The surface our binder covers is a patch of strands, loops and a short helical stretch, where aromatic and aliphatic side chains sit among polar ones. It belongs to a bacterial autotransporter domain-containing protein, of which we may be seeing just one domain.

Here is the target: MAKSGQNANSFVGRWSYRSFLNNADLKAEPNDLLFGSGTIHLKEEAQDRMGGTIGGPGWSLDLHGSLAYGSPMEARFQGQGIVSGAEWIYAYVGWLVPVWPNSTNALQTAAMVGSVTRVIAHPSGNGGASPAGVVASFYAVRQS

And here is the starting binder, a nanobody: EVQLVESGGGLVQAGGSLRLSCVASGIKHFDADVAWYRQPPGNERDWVATILQDFTNYADSVKGRFTVSRDNAKNTLYLQMNSLEPEDTATYYCWDDFRDIWGQGTLVTVSS

Structure prediction before any mutation:
Amino acid sequence: MAKSGQNANSFVGRWSYRSFLNNADLKAEPNDLLFGSGTIHLKEEAQDRMGGTIGGPGWSLDLHGSLAYGSPMEARFQGQGIVSGAEWIYAYVGWLVPVWPNSTNALQTAAMVGSVTRVIAHPSGNGGASPAGVVASFYAVRQS
Amino acid sequence: EVQLVESGGGLVQAGGSLRLSCVASGIKHFDADVAWYRQPPGNERDWVATILQDFTNYADSVKGRFTVSRDNAKNTLYLQMNSLEPEDTATYYCWDDFRDIWGQGTLVTVSS
């Protein structure tokens, strides 16, 4: 296992995921802005290629994407699946939150932050539609 | 402390209907991933339905018969169950995915 620098192993694993609508009003409660939540499982499929799933109860999307070298490294994924008979496509772009060695804060859990975009519209279930083009911010925290 | 309390269970004949409620306390309202599960006697919990801000989904076994909804003013999640079958007999639970908490459950018994 490589311990130096960022690489594909830094993204591999199980992550809690939450996304929030981008609202500048500080009076808005954070939970009122929740766009989605779930679990991300990421695995390395080939050098600099990542795959996996994102999902929760009653929904799951297959993730496919890649790493782009830089400082910080960037991960790009598209999630696709059939949910309740309709195709869902979401796009994710994320970066690792830095962890500082020798910090006095012993609880520096690995995290990823970025954006999620609903690429195509899909039905909302009970008669409505979830429109394309909605962009939210996410953070994900490593669970394992 | 956040708590979920289910209600509305009971004994009903096949073909009947029930509406279950899940009331949250300790939070302002349901605004995240919330799901209904059920546990048939002697079995594991099975997913029934999910409601997010922008979608609902149902297990194949209940699709078309069950409808999930929420009333944010009452801080309540509902499960409307129609055309009940004996196989729907179970303890029904609500689950708040954001907080990873479960209610205590409400028993539904469907007699033939």
């Amino acid at each position: 296992m490589a311990k130096s620098g960022q690489n594909a192993n830094s993204f591999v694993g199980r992550w809690s995921y939450r996304s929030f609508l981008n609202n500048a009003d500080l009076k808005a409660e954070p939970n009122d802005l929740l766009f989605g939540s779930g679990t991300i499982h990421l695995k390395e499929e080939a050098q600099d290629r990542m795959g996996g799933t994102i999902g929760g109860p009653g929904w799951s999307l297959d993730l496919h994407g890649s790493l782009a070298y830089g400082s910080p490294m960037e991960a790009r994924f598209q999630g696709q699946g059939i949910v309740s008979g309709a195709e869902w496509i979401y796009a994710y772009v994320g970066w690792l939150v830095p962890v500082w060695p020798n910090s006095t804060n012993a609880l520096q859990t690995a995290a990823m932050v970025g954006s999620v975009t609903r690429v195509i519209a899909h039905p909302s279930g009970n008669g409505g539609a979830s429109p394309a083009g909605v962009v939210a911010s996410f953070y994900a925290v490593r669970q394992s | 402390e956040v708590q979920l309390v289910e209600s509305g269970g009971g004994l009903v004949q096949a073909g009947g209907s029930l509406r279950l409620s899940c009331v949250a306390s300790g939070i302002k309202h349901f605004d995240a991933d919330v799901a209904w599960y059920r546990q048939p006697p002697g079995n594991e919990r099975d997913w029934v339905a999910t409601i997010l801000q922008d979608f609902t989904n149902y297990a194949d076994s209940v699709k078309g018969r069950f409808t999930v909804s929420r009333d944010n003013a009452k801080n309540t999640l509902y499960l409307q169950m129609n055309s009940l079958e004996p196989e729907d007999t179970a303890t029904y639970y609500c689950w708040d995915d954001f907080r990873d908490i479960w209610g205590q459950g409400t028993l539904v018994t469907v007699s033939s």

We number sequentially along each chain, without an antibody numbering scheme. Every structure and every change in binding comes from computation on predicted interfaces, so nothing here is measured.

At the outset, the binder's CDR1 loop meets the target around Asn31, Asp32 and Ser37, CDR2 reaches Trp59, Trp88 and Ser124, and CDR3 touches Arg18, Leu34 and Pro57. Each round swaps binder residues in the running best, which begins as this starting design.

Round one makes the CDR2 swaps Thr56Ile and Asn57Ser, which are predicted to weaken the association with the target. Thr56 has been hydrogen bonding to the target's Ser124 and Asn126, and Asn57 to its Gly58 backbone and Ser84. The variant cannot be placed reliably, so we cannot say which bonds survive or which swap is responsible.

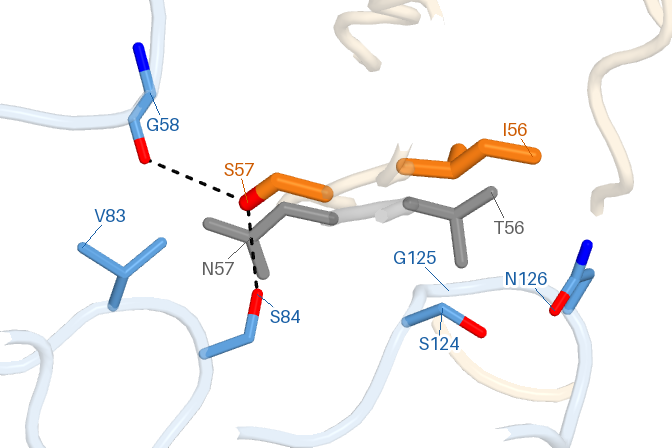
Thr56Ile and Asn57Ser near target Gly58, Ser84, Ser124 and Asn126, with old side chains gray, new ones orange and target residues blue. These views use one predicted model apiece and draw its polar contacts as dashes; the description keeps to bonds found in a majority of the models.

In round two, Phe55Leu with Thr56Ile underperforms the running best in the prediction. The Phe55 ring lies against the target's Trp59, Val83, Trp88 and Ser124, and a smaller leucine may fill that space less well. But the pose is again uncertain, and Thr56Ile appears in both rounds, so it is also a suspect.

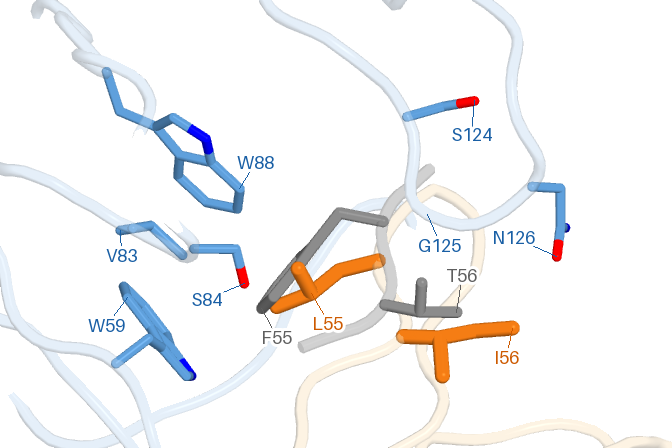
Phe55Leu and Thr56Ile beside target Trp59, Val83, Trp88 and Ser124.

Round three is Asn57Leu, and predicted binding is stronger. Leucine gives up asparagine's hydrogen bonds and settles against the target's Gly58, Trp59 and Val83. Nearby, binder Asp33 gains a hydrogen bond to target Trp59, while binder Thr56 loses its backbone bond to target Ser124. Covering nonpolar surface is probably worth more here than the polar contacts surrendered. We carry Leu57 forward.

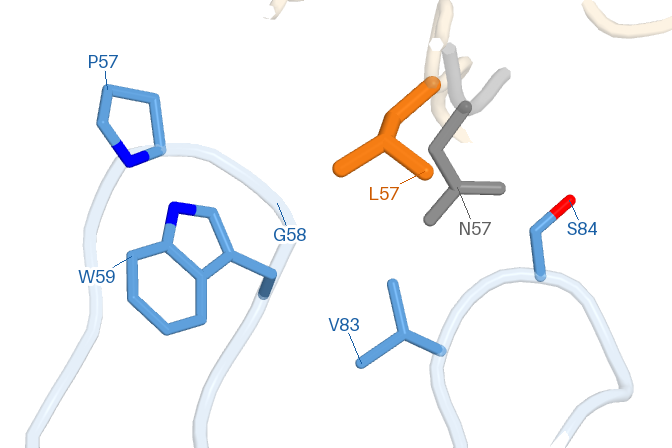
Asn57Leu with target Gly58, Trp59, Val83 and Ser84.

Round four brings Gln53Arg and Thr56His, also in CDR2, which strengthen the modelled association. Gln53 only grazes the target's Leu34, Thr56 by now has no stable partner, and neither replacement finds one. Framework Tyr37 comes to rest on target Pro57, while binder Leu57 slips off target Val83. These contacts offer no clear explanation, but both swaps join the running best.

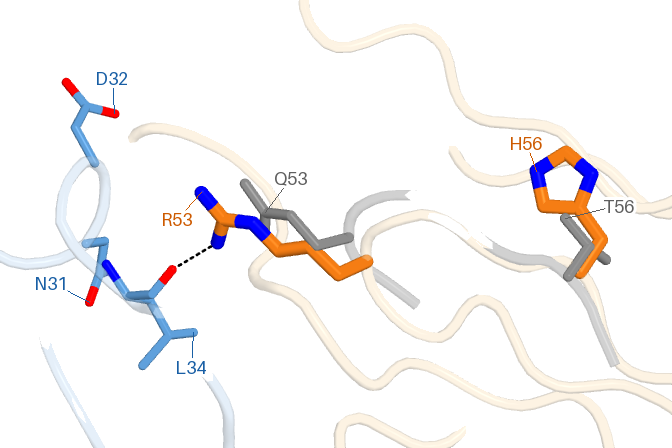
Gln53Arg and Thr56His, with target Asn31, Asp32 and Leu34.

In round five, Leu57Thr is predicted to underperform the running best. Threonine restores the hydrogen bonds to the target's Gly58 backbone and Ser84, but loses contact with its Trp59. Binder Asp54 even regains a salt bridge to target Arg118, and that does not rescue it. As in round three, nonpolar contact seems to matter more at this position than hydrogen bonding.

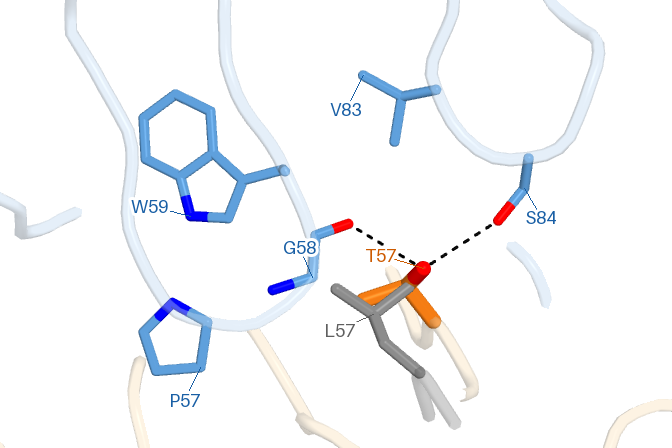
Leu57Thr with target Gly58, Trp59 and Ser84.

Round six pairs Phe30Ile in CDR1 with His56Leu, and computed binding is weaker. Position 30 has no lasting hold on the target either way. Leu56, unlike the histidine, makes a backbone hydrogen bond with the target's Ser124 and leans on its Asn126. Those look like gains, so the contacts leave this result unexplained.

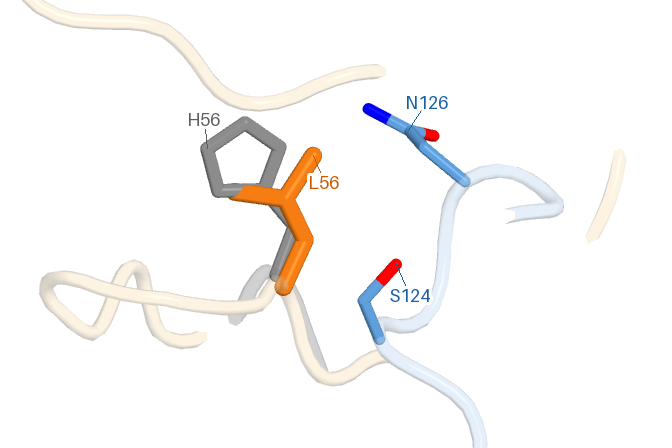
His56Leu beside target Ser124 and Asn126, with the old binder laid onto the new pose.

Round seven, Leu57Ile, weakens the predicted association. Isoleucine still touches the target's Gly58 and Trp59 and adds Val83, so being hydrophobic is evidently not enough. Like threonine, it branches right next to the backbone, and that shape may suit this loop less well than leucine's.

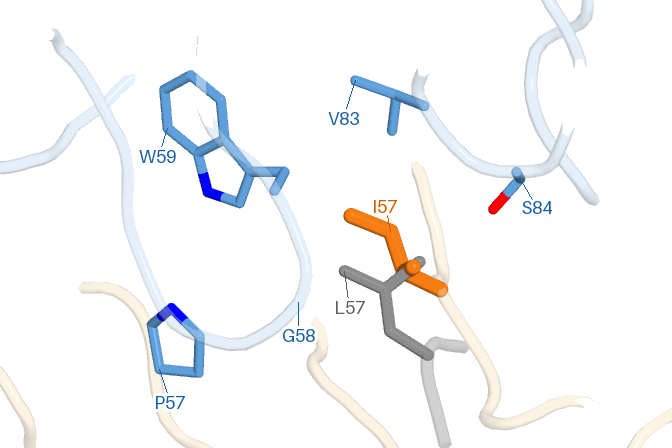
Leu57Ile against target Gly58, Trp59 and Val83.

In round eight, Asp31Gly, Ala32Val and His56Leu together roughly match the running best in the model. In CDR1, glycine loses aspartate's faint contacts with the target's Asn31 and Leu34, while valine sits more firmly on that Leu34 than alanine does. Leu56 merely brushes target Ser84. Small effects may be cancelling, and we keep none of these swaps.

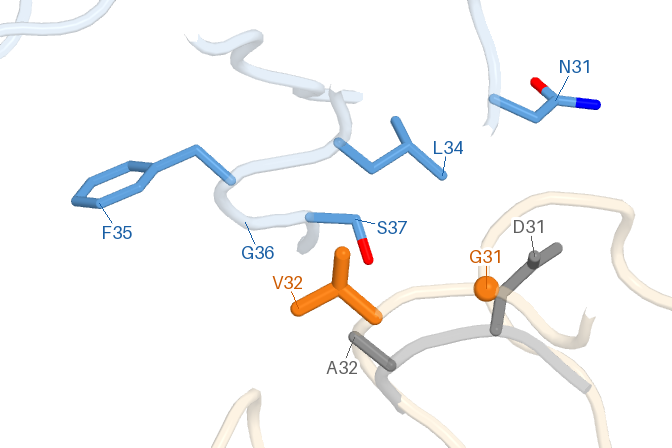
Ala32Val and Asp31Gly near target Asn31, Leu34 and Ser37.

Round nine combines Leu52Thr in CDR2 with Trp95Met in CDR3, and binding is predicted to be stronger. Leu52 has been resting on the target's Trp59 and Trp88, and Trp95 on its Pro57, yet neither replacement keeps a steady contact. The gains come elsewhere: binder Asp33 and Arg53 bond to the backbones of target Ser37 and Asp32 respectively, and binder Asp54 forms its salt bridge to target Arg118. Perhaps smaller side chains let the loops seat differently. We keep both, unable to divide the credit.

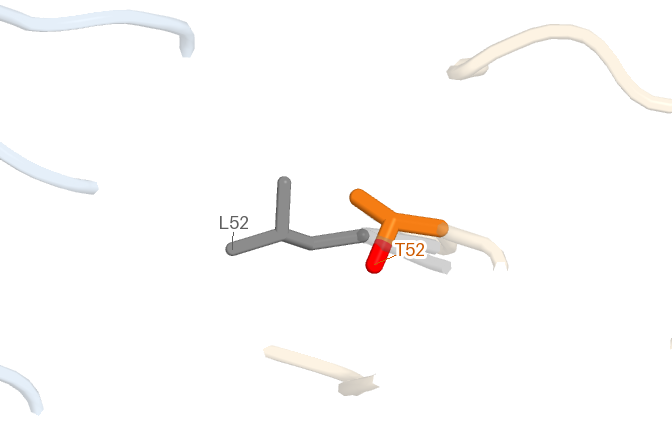
Leu52Thr, with the old binder laid onto the new pose and no target residue close enough to draw.

Round ten, Asp33Ser with Asp97Val, leaves the computed association about where it is. Both aspartates have been hydrogen bonding to the target's Ser37. Ser33 retains a link to it through the backbone but lets go of target Leu34, while Val97 keeps only the contact with target Pro57. The two charges appear dispensable, at least as a pair, and the running best stays as it is.

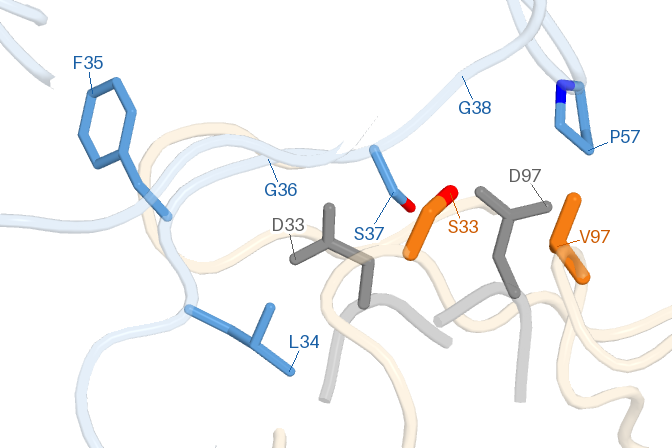
Asp33Ser and Asp97Val around target Leu34, Ser37 and Pro57.

In round eleven, Leu57Ile with Tyr58Trp falls short of the running best in the prediction. Leu57 now reaches the target's Gly58, Trp59, Val83 and Trp88, and isoleucine misses Trp88. The larger ring at binder position 58 gains nothing, only skimming target Ser84. This agrees with round seven, though the tryptophan may share the blame.

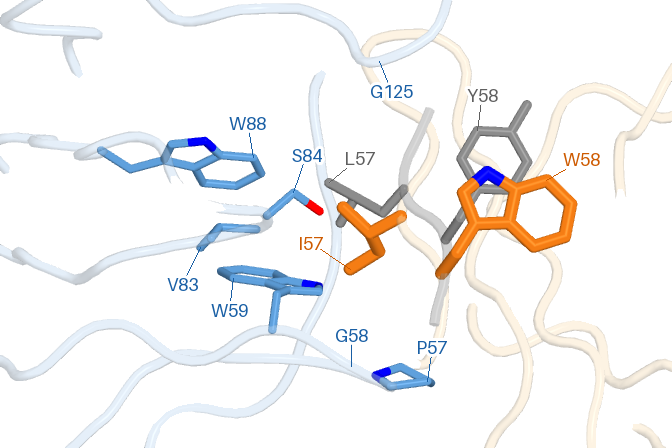
Leu57Ile and Tyr58Trp near target Trp59, Val83, Ser84 and Trp88.

Round twelve makes Phe30Ile, Asp33Ser and His56Leu, and modelled binding is stronger. Ile30 stays clear of the target, and Ser33 gives up aspartate's hydrogen bonds to target Ser37. Leu56 keeps the backbone bond to the target's Ser124 and the contact with Gly125 that histidine has by now acquired, but drops Asn126.

Around them, binder Ala32 settles on target Leu34, binder Arg53 adds a bond to the backbone of target Asn31, and binder Asp31 no longer crowds the like charge of target Asp32. Easing that repulsion may help. Each swap has appeared before in a set with no predicted gain, so the combination or the changed background seems to matter. All three go forward.

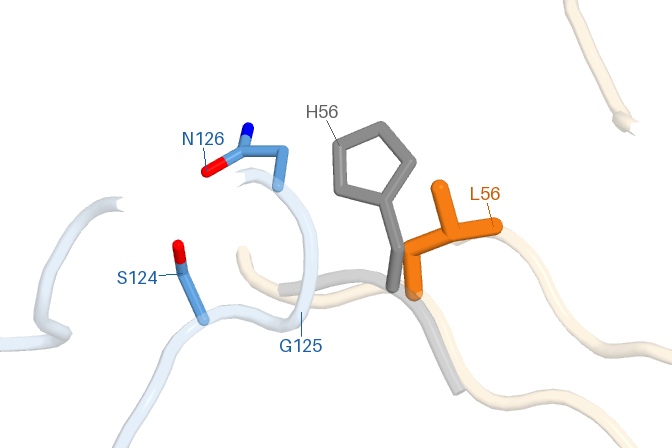
His56Leu beside target Ser124, Gly125 and Asn126.

Round thirteen, Arg53Pro with Phe55Leu, greatly weakens the predicted association. Arg53 has been bonding to the backbone of the target's Asn31 and Asp32. Proline cannot donate hydrogen bonds, constrains the loop, and only just reaches target Leu34. Leu55 keeps the target's Trp88 and Ser124 and adds His122, but loses Trp59. Either swap could be costly, and we cannot separate them.

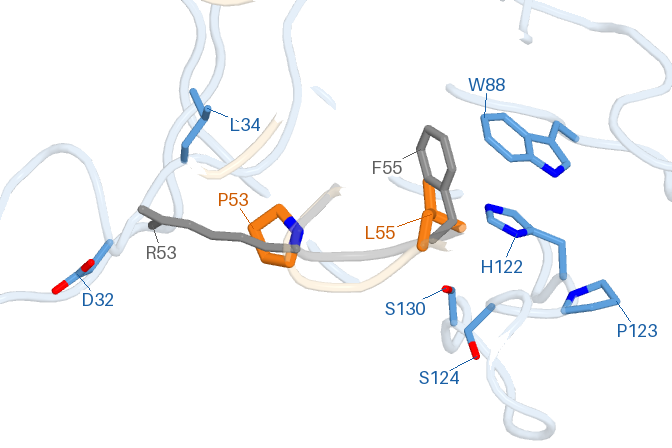
Phe55Leu and Arg53Pro with target Asp32, Leu34, Trp88, His122 and Ser124.

In round fourteen, Asp31Gly alone is computed to underperform the running best. The aspartate has no stable target contact to lose, glycine just brushes target Asn31, and binder Ile30 and Ala32 actually gain backbone bonds to that residue. The contacts do not account for the loss. Glycine may loosen CDR1, a cost that could have been masked in round eight.

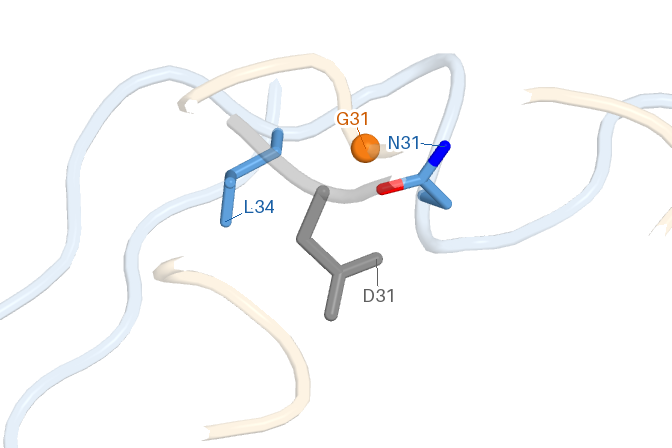
Asp31Gly near target Asn31 and Leu34.

Round fifteen makes the CDR1 swaps Lys28Asn and Ala35Val, and expected binding is weaker. Lys28 has already lost its starting salt bridge to the target's Glu29, and asparagine makes only glancing contact with the target there. Valine sits on target Pro57 just as alanine does, while binder Arg53 loses its bond to target Asn31. Extra bulk might shift the fit, or the lysine's charge might help near the target's acidic residues.

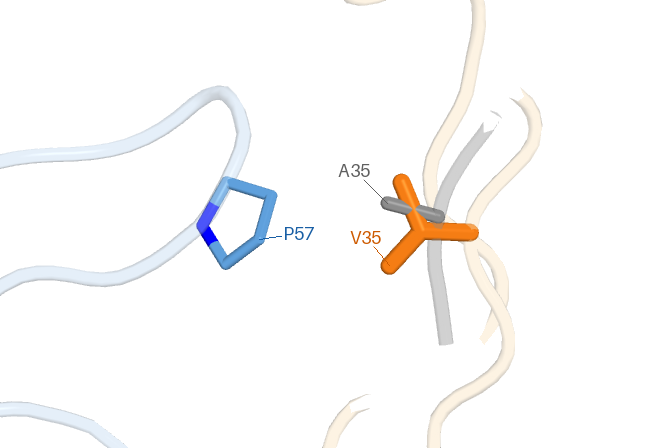
Ala35Val against target Pro57.

Round sixteen, Ala32Val on its own, does not appreciably alter the predicted association. Both side chains rest on the target's Leu34, and nothing else changes at the interface. There seems to be room for the larger group but no reward for it, so alanine stays.

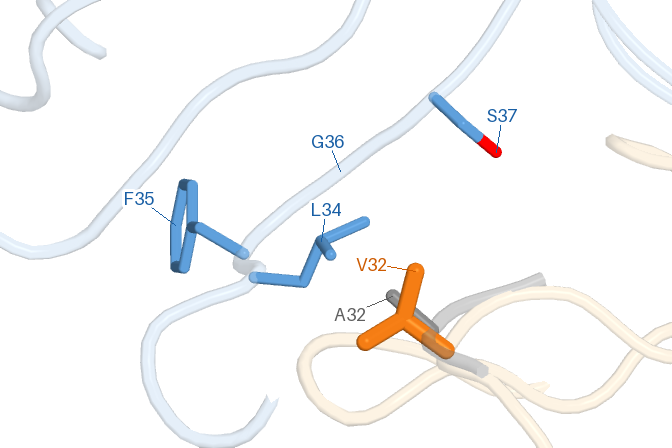
Ala32Val beside target Leu34.

In round seventeen, Ala32Val, Val34Met and Met95Trp together underperform the running best in the model. Val32 again touches target Leu34, and binder position 34 has no steady contact before or after. The restored Trp95 lies more fully on target Pro57 than methionine does, to no net benefit. Since Ala32Val alone makes little difference, suspicion falls on added bulk at binder position 34 or 95.

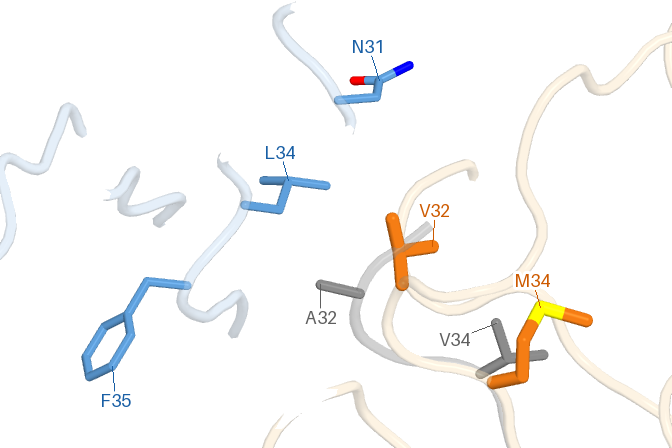
Ala32Val and Val34Met near target Asn31, Leu34 and Phe35.

The best design overall is therefore the one from round twelve. It differs from the start by Phe30Ile, Asp33Ser, Leu52Thr, Gln53Arg, Thr56Leu, Asn57Leu and Trp95Met. It is predicted to bind far better, and its modelled interface is confident.

Here is its sequence: EVQLVESGGGLVQAGGSLRLSCVASGIKHIDASVAWYRQPPGNERDWVATITRDFLLYADSVKGRFTVSRDNAKNTLYLQMNSLEPEDTATYYCMDDFRDIWGQGTLVTVSS

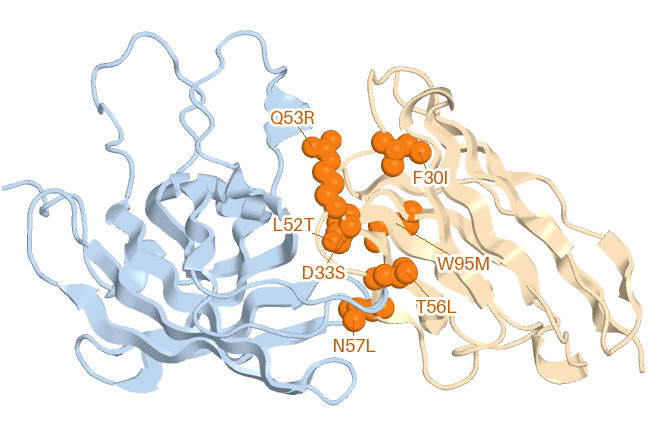
The whole final complex, with the target pale blue, the binder pale orange and side chains that differ from the start as orange spheres.

So what does this target want? The predictions favor nonpolar cover for its Trp59, Val83 and Trp88, supplied by CDR2. The clearest case is leucine at binder position 57, which beats asparagine, threonine and isoleucine in direct comparisons. Next to it, they favor keeping the aromatic Phe55, although that residue is never swapped alone.

Around this core, the favored design has Arg53 donating hydrogen bonds to the backbone of target Asn31 and Asp32, and an acidic Asp54 pairing with target Arg118 and Ser130. Position 56 holds target Ser124 through its backbone, with a side-chain preference that seems to depend on context. The target's Pro57 is cradled by binder Ala35, Tyr37, Trp47, Thr50 and Asp97, while its Leu34 accepts alanine or valine at binder position 32. At the edges, binder Phe98 lies on target Arg18 and binder Lys63 bonds to target Ser84.

As for what to avoid in the binder, the predictions argue against polar or beta-branched residues at 57, glycine at 31, and above all proline at 53 combined with leucine at 55. More tentatively, they favor modest side chains at 52 and 95, where added contact with the target does not by itself mean stronger predicted binding.